# Side-chain swaps in a minibinder against ribosomal protein uL22

The target is bacterial uL22, a protein of the large ribosomal subunit.

Target sequence: MEGKAISRYVRSSPRRARLVADLVRGLPVEEAYAVLQYCRKRAATPVLKTLRSAVSNALSSAGTLQLRVEDLRIAELRIDEGPSLKRFRAMSMGRVGRVRRRTSHITVVVTSATGRV

The binder is a helical miniprotein of 94 residues.

Starting sequence: SERERLLEELREVIEEAERDGEITILDVRKIVRLFAALNFPDKAERFKRILDEALQLDEEDEEDWERKRRKAKSIIRKLRKLYEEMYEIYERNQ

Here is the predicted structure of the unmutated complex.
Amino acid sequence: MEGKAISRYVRSSPRRARLVADLVRGLPVEEAYAVLQYCRKRAATPVLKTLRSAVSNALSSAGTLQLRVEDLRIAELRIDEGPSLKRFRAMSMGRVGRVRRRTSHITVVVTSATGRV
Amino acid sequence: SERERLLEELREVIEEAERDGEITILDVRKIVRLFAALNFPDKAERFKRILDEALQLDEEDEEDWERKRRKAKSIIRKLRKLYEEMYEIYERNQ
């Protein structure tokens, strides 16, 4: 049984998001929750949100099966680069100021711990 | 006991980092998993700050190798001190 979620256009660079993803990739879901509570990086919030959505989707898909959070592990956690929009601002004011809005797409897939049906 | 085994494993990771003078993302991952499983609430805020420093060091595109090494050794020293306090609490509660 699988659950998948994608958060698109997350306002975090792929590099920063991957640092957080590397902490939890492949872990049992409950362990990943515990690890993320100790992470102060801004990207931890969208990673956790995407993980919770994937878990919710897995539990909903179980139907009559008694699937619980402790039965789930992270099977896939992928950070893809999203669109980057360079904002041209105030260059005529003689100041060097550039706002770059890097984005990421976070994909989480969770599966049952046994990997069986 | 399970806590004793986790504390021994944490000590081993810290000692390896001390010998190498480096702390990698793989070391950080092991340490955060161990700390989370050990659950020392009074040490959580100090650990969160140390973890943030370690992740920041790994994120930096640093050309000054000696500066990066000095930061790594400082982080390792903080982890060692934190471990020693946790171990003392564990022994006292036996």

The site on the target is mostly helical. It combines hydrophobic and aromatic side chains (L19, L23, L27, A34, V35, Y38) with basic ones (R15, R16, R25, R40, K41) and the acidic D22 and E31. The binder faces it with helices 2 and 3.

All structures and binding changes here are computed, and none is measured in the lab. Each variant is made from the working design, meaning the best design up to that point, and is compared with it.

## D20R and I89E

The complex between the target and the D20R/I89E variant is predicted to be much tighter than that of the starting design. Both swaps enter the working design.

Binder position 20 is in helix 1 and position 89 in helix 4. Neither keeps up a contact with the target before or after, so the contacts do not explain the gain, and neither swap can be credited alone.

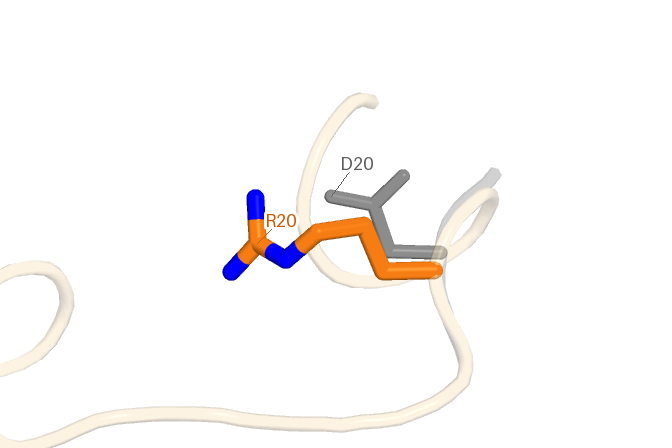
The D20R swap, with the old side chain in gray and the new one in orange; target residues, blue in close-ups, are too distant to appear here. These views use one predicted model apiece and draw its polar contacts as dashes; the text goes by what most predictions agree on, which may be fewer bonds.

## V28A and E59V

What V28A and E59V do, basically, is boost predicted binding. Both are carried forward.

In helix 2, binder residue 28 only grazes target L23, as valine or as alanine. In helix 3, V59 gives up the glutamate's packing and salt bridge with target R16, but keeps the backbone hydrogen bond to R15 and the contact with L19. Valine is a reasonable neighbor for a leucine, though the gain cannot be assigned to either swap.

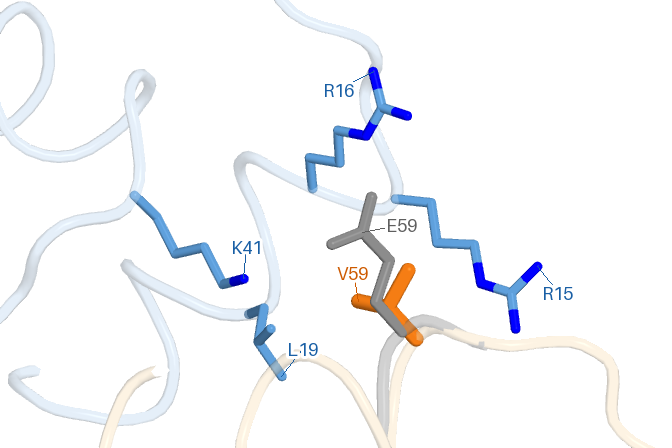
The E59V swap beside target R15, R16, L19 and K41.

## A28L

Introduced into the working design, A28L produces no net change in predicted binding. The binder keeps A28.

The longer side chain still only brushes target L23, and binder L55 loses its own contact with that residue. Extra hydrophobic bulk at this point on helix 2 seems to find little to engage.

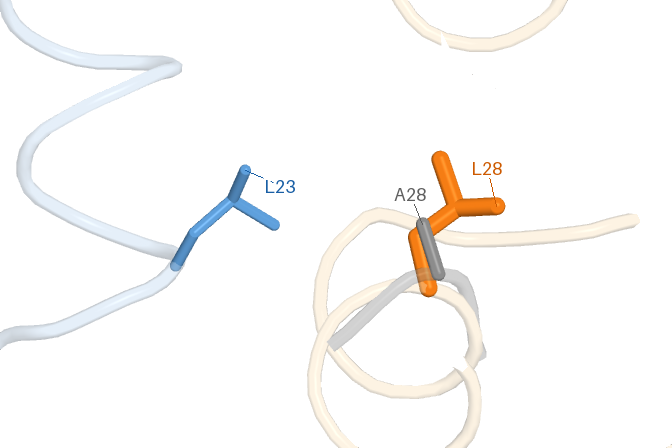
The A28L swap next to target L23.

## R33N and R49E

The R33N/R49E variant is predicted to hold the target far less tightly than the working design does, and is set aside.

Binder R33, in helix 2, lies against target L27 and forms a salt bridge with E31. The short, neutral asparagine loses the bridge and hardly reaches L27 or V35. In helix 3, R49E removes a positive charge close to target R40, but also most of the contact with it. Losing the R33 interactions is a plausible cause, although the swaps are not tested separately.

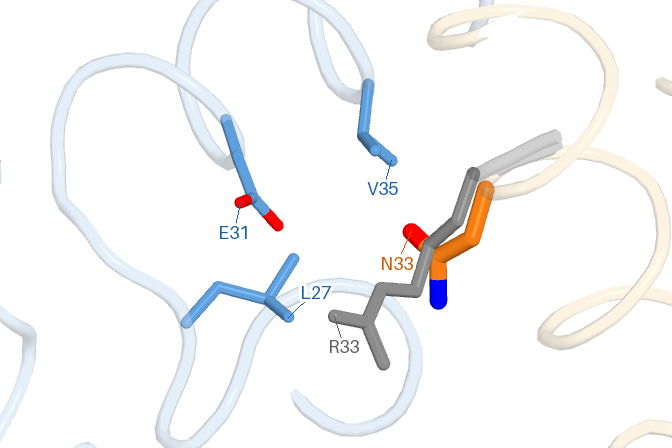
The R33N swap with target L27, E31 and V35.

## I25S and D42P

What I25S and D42P do is sharply reduce modelled binding. Neither is kept.

Binder I25, in helix 2, rests against target L19, a hydrophobic contact that the small, polar serine does not maintain. Binder V32 also comes away from target Y38. Position 42 has no lasting contact in either form, but it lies in helix 3, and proline can disturb a helix. Lost packing, a strained backbone or both could be responsible.

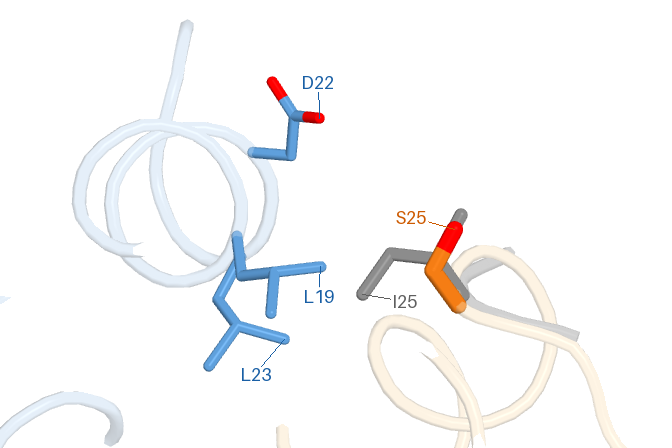
The I25S swap near target L19, D22 and L23.

## A36V and K48R

Introduced together, A36V and K48R produce a large loss in predicted binding. The working design is unchanged.

Before the swaps, binder A36 in helix 2 sits against target A34 and Y38, and K48 in helix 3 lies along Y38 and R40. The variant cannot be placed reliably on the target, so its contacts are unknown. Both new side chains are larger, which suggests crowding around Y38 without showing which swap matters.

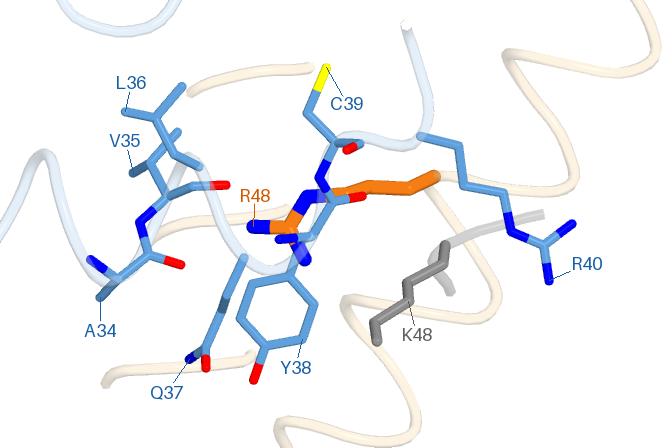
The K48R swap, overlaid on the earlier design's pose, with target residues A34 through R40.

## L55A

The complex with the L55A variant is computed to be far weaker than that of the working design, so L55 stays.

From helix 3, binder L55 contacts target L23 and K41. With alanine there, the prediction settles on no dependable binding arrangement. This single swap points directly at the leucine, which probably supplies nonpolar packing that a methyl group is too short to replace.

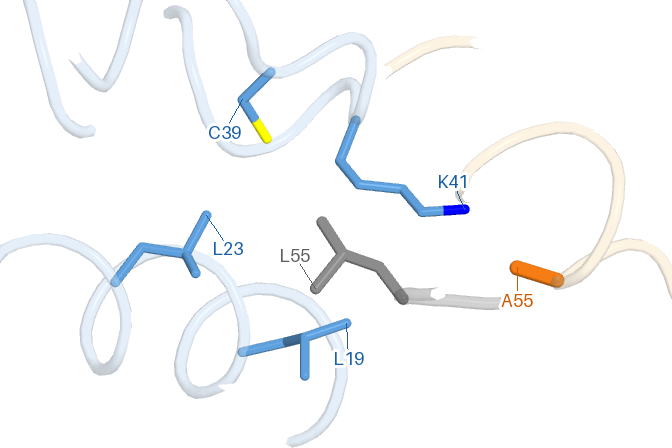
The L55A swap, overlaid on the earlier design's pose, with target L19, L23, C39 and K41.

## K48N

What K48N does, in the prediction, is greatly reduce binding. It is not carried forward.

Binder K48 lies against target Y38 and R40, while the asparagine variant has no trustworthy placement. Lysine offers a long run of methylene groups as well as a charge, and these can lie along an aromatic ring. Asparagine probably lacks the reach to do the same.

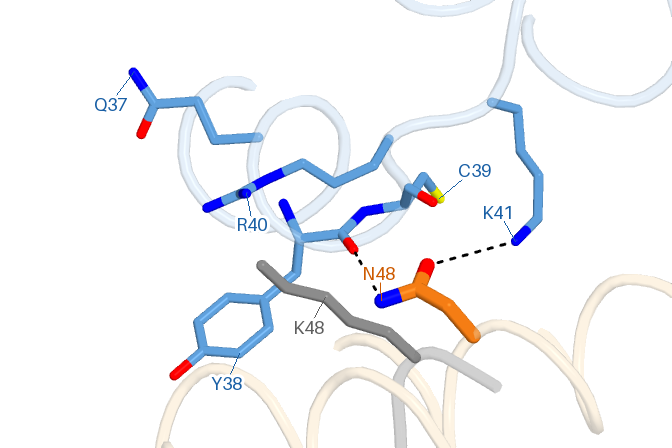
The K48N swap with target Q37, Y38, C39, R40 and K41.

## D58L

Introduced into the working design, D58L produces a gain in predicted binding, and it is kept.

Binder residue 58, in helix 3, contacts target L19 both before and after. The likely benefit is that a hydrophobic side chain now meets that leucine in place of a carboxylate, which is costly to shield from water. Elsewhere, binder I25 picks up target D22 and binder V59 picks up R16, while binder A36 loses touch with A34.

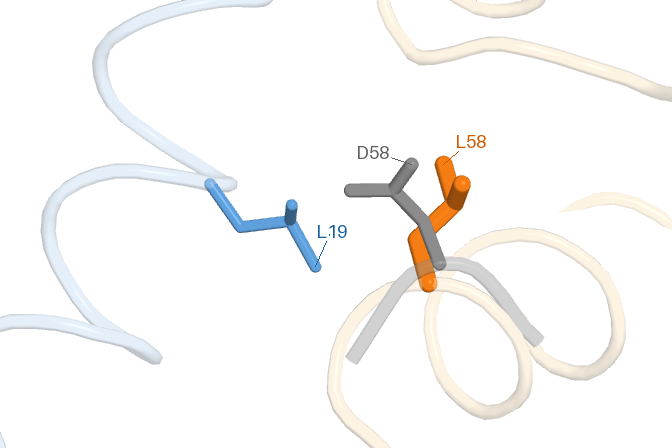
The D58L swap against target L19.

## E45K and L55E

The E45K/L55E variant is expected to form a much looser complex than the working design, and both swaps are dropped.

Both positions are in helix 3. Binder E45 forms a salt bridge with target R40, and L55 now sits among L19, L23 and K41. No reliable complex emerges for the variant. Either swap could do harm, since one puts a like charge near R40 and the other puts a carboxylate among leucines.

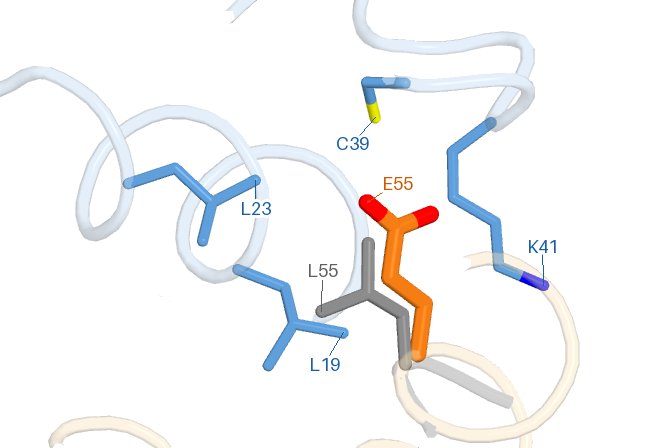
The L55E swap, overlaid on the earlier design's pose, with target L19, L23, C39 and K41.

## F35I and A36Y

What F35I and A36Y do, basically, is reduce predicted binding. The working design keeps F35 and A36.

Both helix 2 positions still contact target Y38. The new binder Y36 also reaches E31 and A34, and binder I25 gains L23, so lost contacts do not explain the result. Isoleucine may fit Y38 less well than phenylalanine, or tyrosine may be too bulky at 36. Touching more of the target need not mean fitting it better.

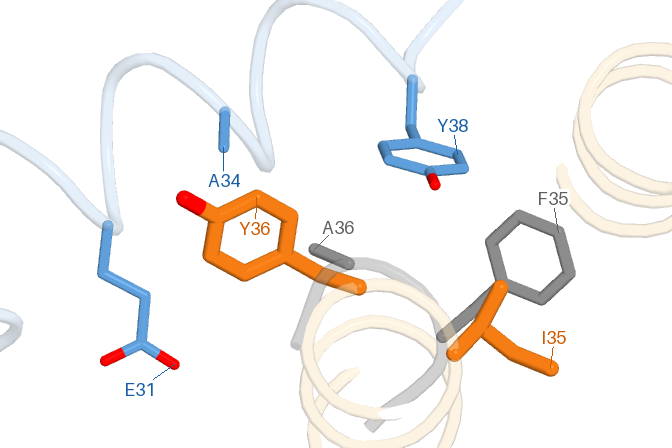
The A36Y and F35I swaps with target E31, A34 and Y38.

## L55A and E60N

Made in the working design, L55A and E60N produce a loss in computed binding. Neither is retained.

Binder A55 only skims target L19, where leucine engages L19, L23 and K41. In the loop after helix 3, N60 loses the backbone hydrogen bond that E60 makes to target R15. Nearby contacts shift too: binder D52 moves its salt bridge from target K41 to R40, binder Q56 loses its hydrogen bond to K41, and binder K48 leaves R40.

The direction agrees with L55A alone. The loss is smaller here, but the working design has since acquired L58, so the difference cannot be credited to E60N.

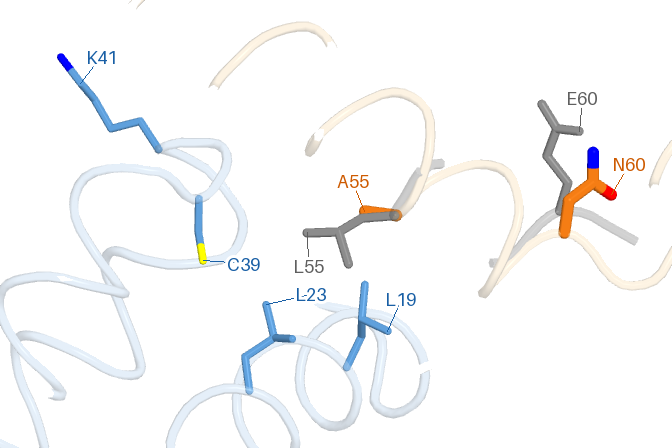
The L55A and E60N swaps with target L19, L23, C39 and K41.

## R33K and A44I

The complex between the target and the R33K/A44I variant is predicted to be less tight than that of the working design, which stays as it is.

Binder K33 preserves the contact with target L27 and the salt bridge with E31. In helix 3, I44 settles against target Y38, which alanine scarcely reaches. However, binder K48 loses target R40, binder L55 loses K41, and the D52 salt bridge moves from K41 to R40. The added bulk may nudge helix 3 out of position, or lysine may be an imperfect substitute for arginine.

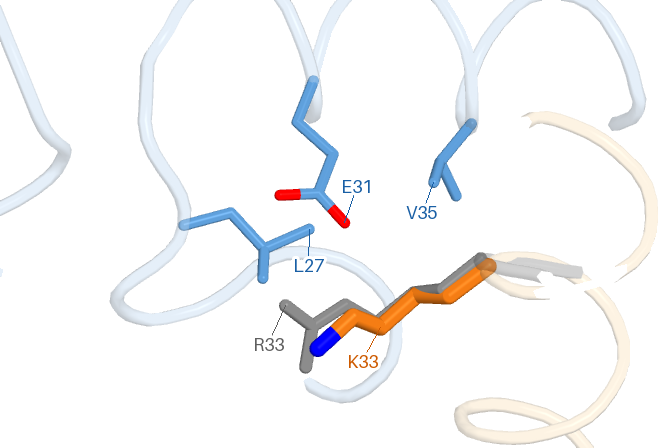
The R33K swap with target L27, E31 and V35.

## L6K and V59E

What L6K and V59E do is leave predicted binding about where it was. They are not adopted.

Binder position 6, in helix 1, makes no sustained contact in either form. E59 restores the salt bridge with target R16 and keeps the backbone hydrogen bond to R15, but lacks the valine's packing against R15. These changes may offset each other, and the result cautions against crediting the earlier V28A/E59V gain to V59 alone.

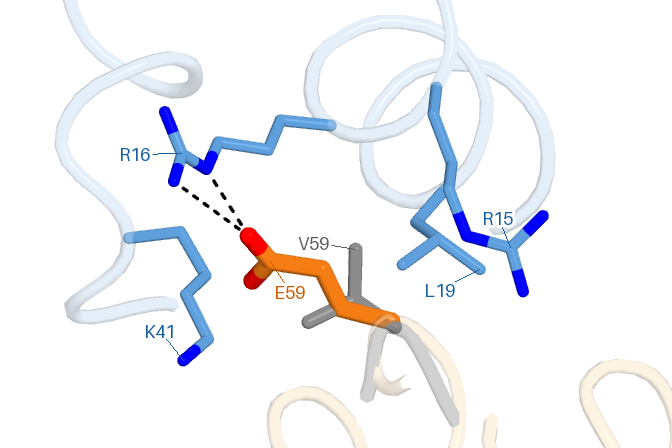
The V59E swap with target R15, R16, L19 and K41.

## K48L

Introduced into the working design, K48L produces a large loss in modelled binding. K48 stays.

Binder L48 still meets target Y38 but no longer reaches R40. Binder V32 and L51 both lose Y38, and D52 stops lying against R40, although L58 gains a backbone hydrogen bond to target R15. Hydrophobic character alone appears insufficient here. The slender, flexible lysine may span Y38 and R40 while leaving room for its neighbors in a way that branched leucine cannot.

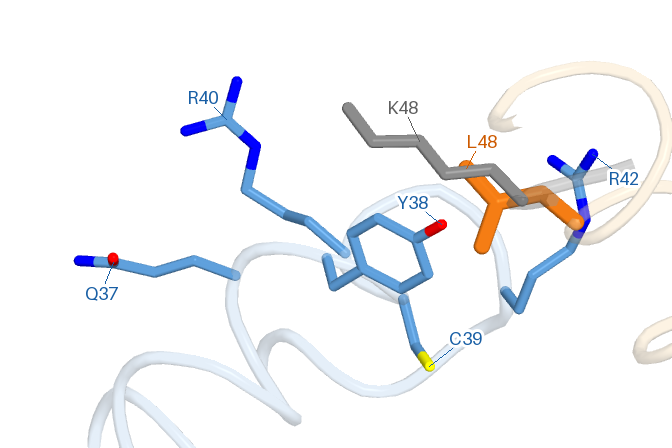
The K48L swap with target Q37, Y38, C39, R40 and R42.

## A36S and K48Q

The A36S/K48Q variant is predicted to bind less tightly than the working design, and is set aside.

Binder S36 makes only glancing contact with target A34, V35 and Y38, where alanine sits against Y38. Binder Q48 keeps Y38 and adds a hydrogen bond to the backbone of target Q37, but both it and binder D52 lose their packing with R40. The drop is milder than with K48N or K48L, perhaps because glutamine better mimics the shape of lysine, though the serine's share is unknown.

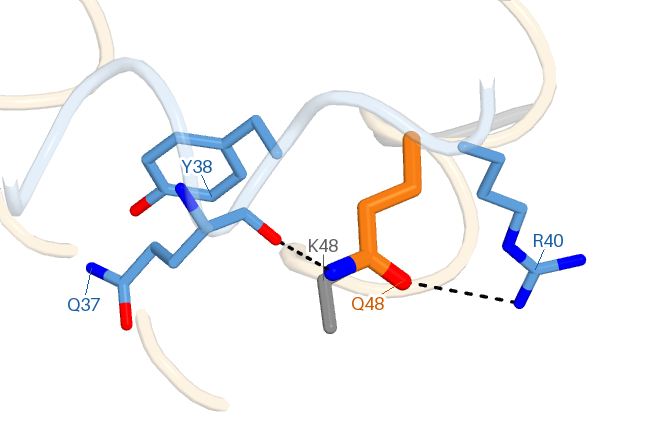
The K48Q swap with target Q37, Y38 and R40.

## Q56E and V59E

What Q56E and V59E do, basically, is leave computed binding as it was. The working design keeps Q56 and V59.

In helix 3, binder E56 loses the glutamine's hydrogen bond to target K41 and only brushes that residue, despite their opposite charges. Binder E59 forms its salt bridge with target R16, trades packing against R15 for L19, and keeps the backbone hydrogen bond. Adding acids near these basic residues brings no evident net benefit.

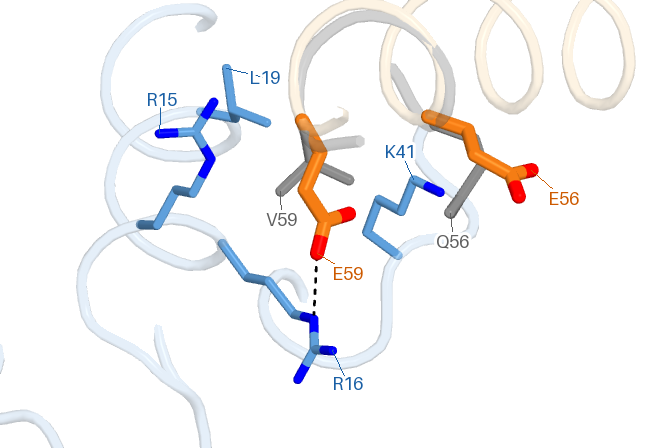
The V59E and Q56E swaps with target R15, R16, L19 and K41.

## The resulting design

The best design overall is the one reached with D58L, which also carries D20R, V28A, E59V and I89E. It is predicted to bind far better than the start, and its interface is modelled with confidence.

Final sequence: SERERLLEELREVIEEAERRGEITILDARKIVRLFAALNFPDKAERFKRILDEALQLLVEDEEDWERKRRKAKSIIRKLRKLYEEMYEEYERNQ

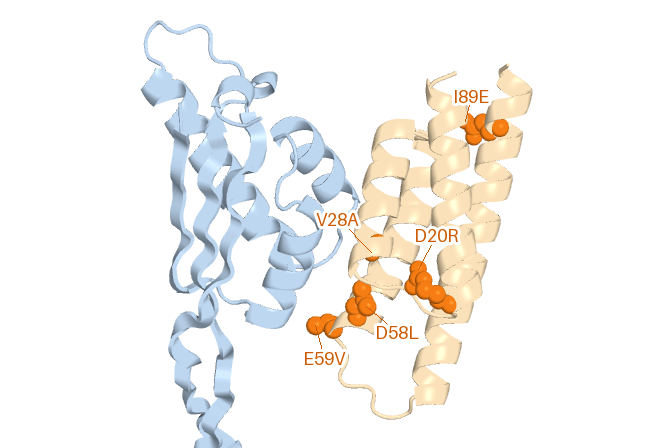
The whole final complex, with the target in pale blue, the binder in pale orange and the side chains that differ from the start as orange spheres.

## What this target wants from a binder

The predictions favor a binder that covers two hydrophobic areas. Target Y38 is surrounded by binder V32, F35, A36, F47, K48 and L51. Lysine is preferred at 48, where asparagine and leucine each cost a great deal. Alanine looks safest at 36, although its replacements all come paired with other swaps. Around target L19 and L23, the predictions favor large aliphatic side chains: L55 and L58 on the evidence of single swaps, and I25 more tentatively.

Around these areas, the favored design pairs binder R33 with target E31, E45 with R40, D52 and Q56 with K41, and D61 with R15. Binder R29 hydrogen-bonds to the backbone of target D22 and R25, and binder V59 and E60 make backbone hydrogen bonds to R15. Position 28 accepts alanine or leucine, and position 59 appears to accept valine or glutamate.

The predictions argue against shrinking L55 or replacing K48. With less certainty, because the evidence comes from paired swaps, they also disfavor a charge at 55, a positive residue at 45, short polar residues at 25 or 33, proline at 42, and extra bulk beside target Y38.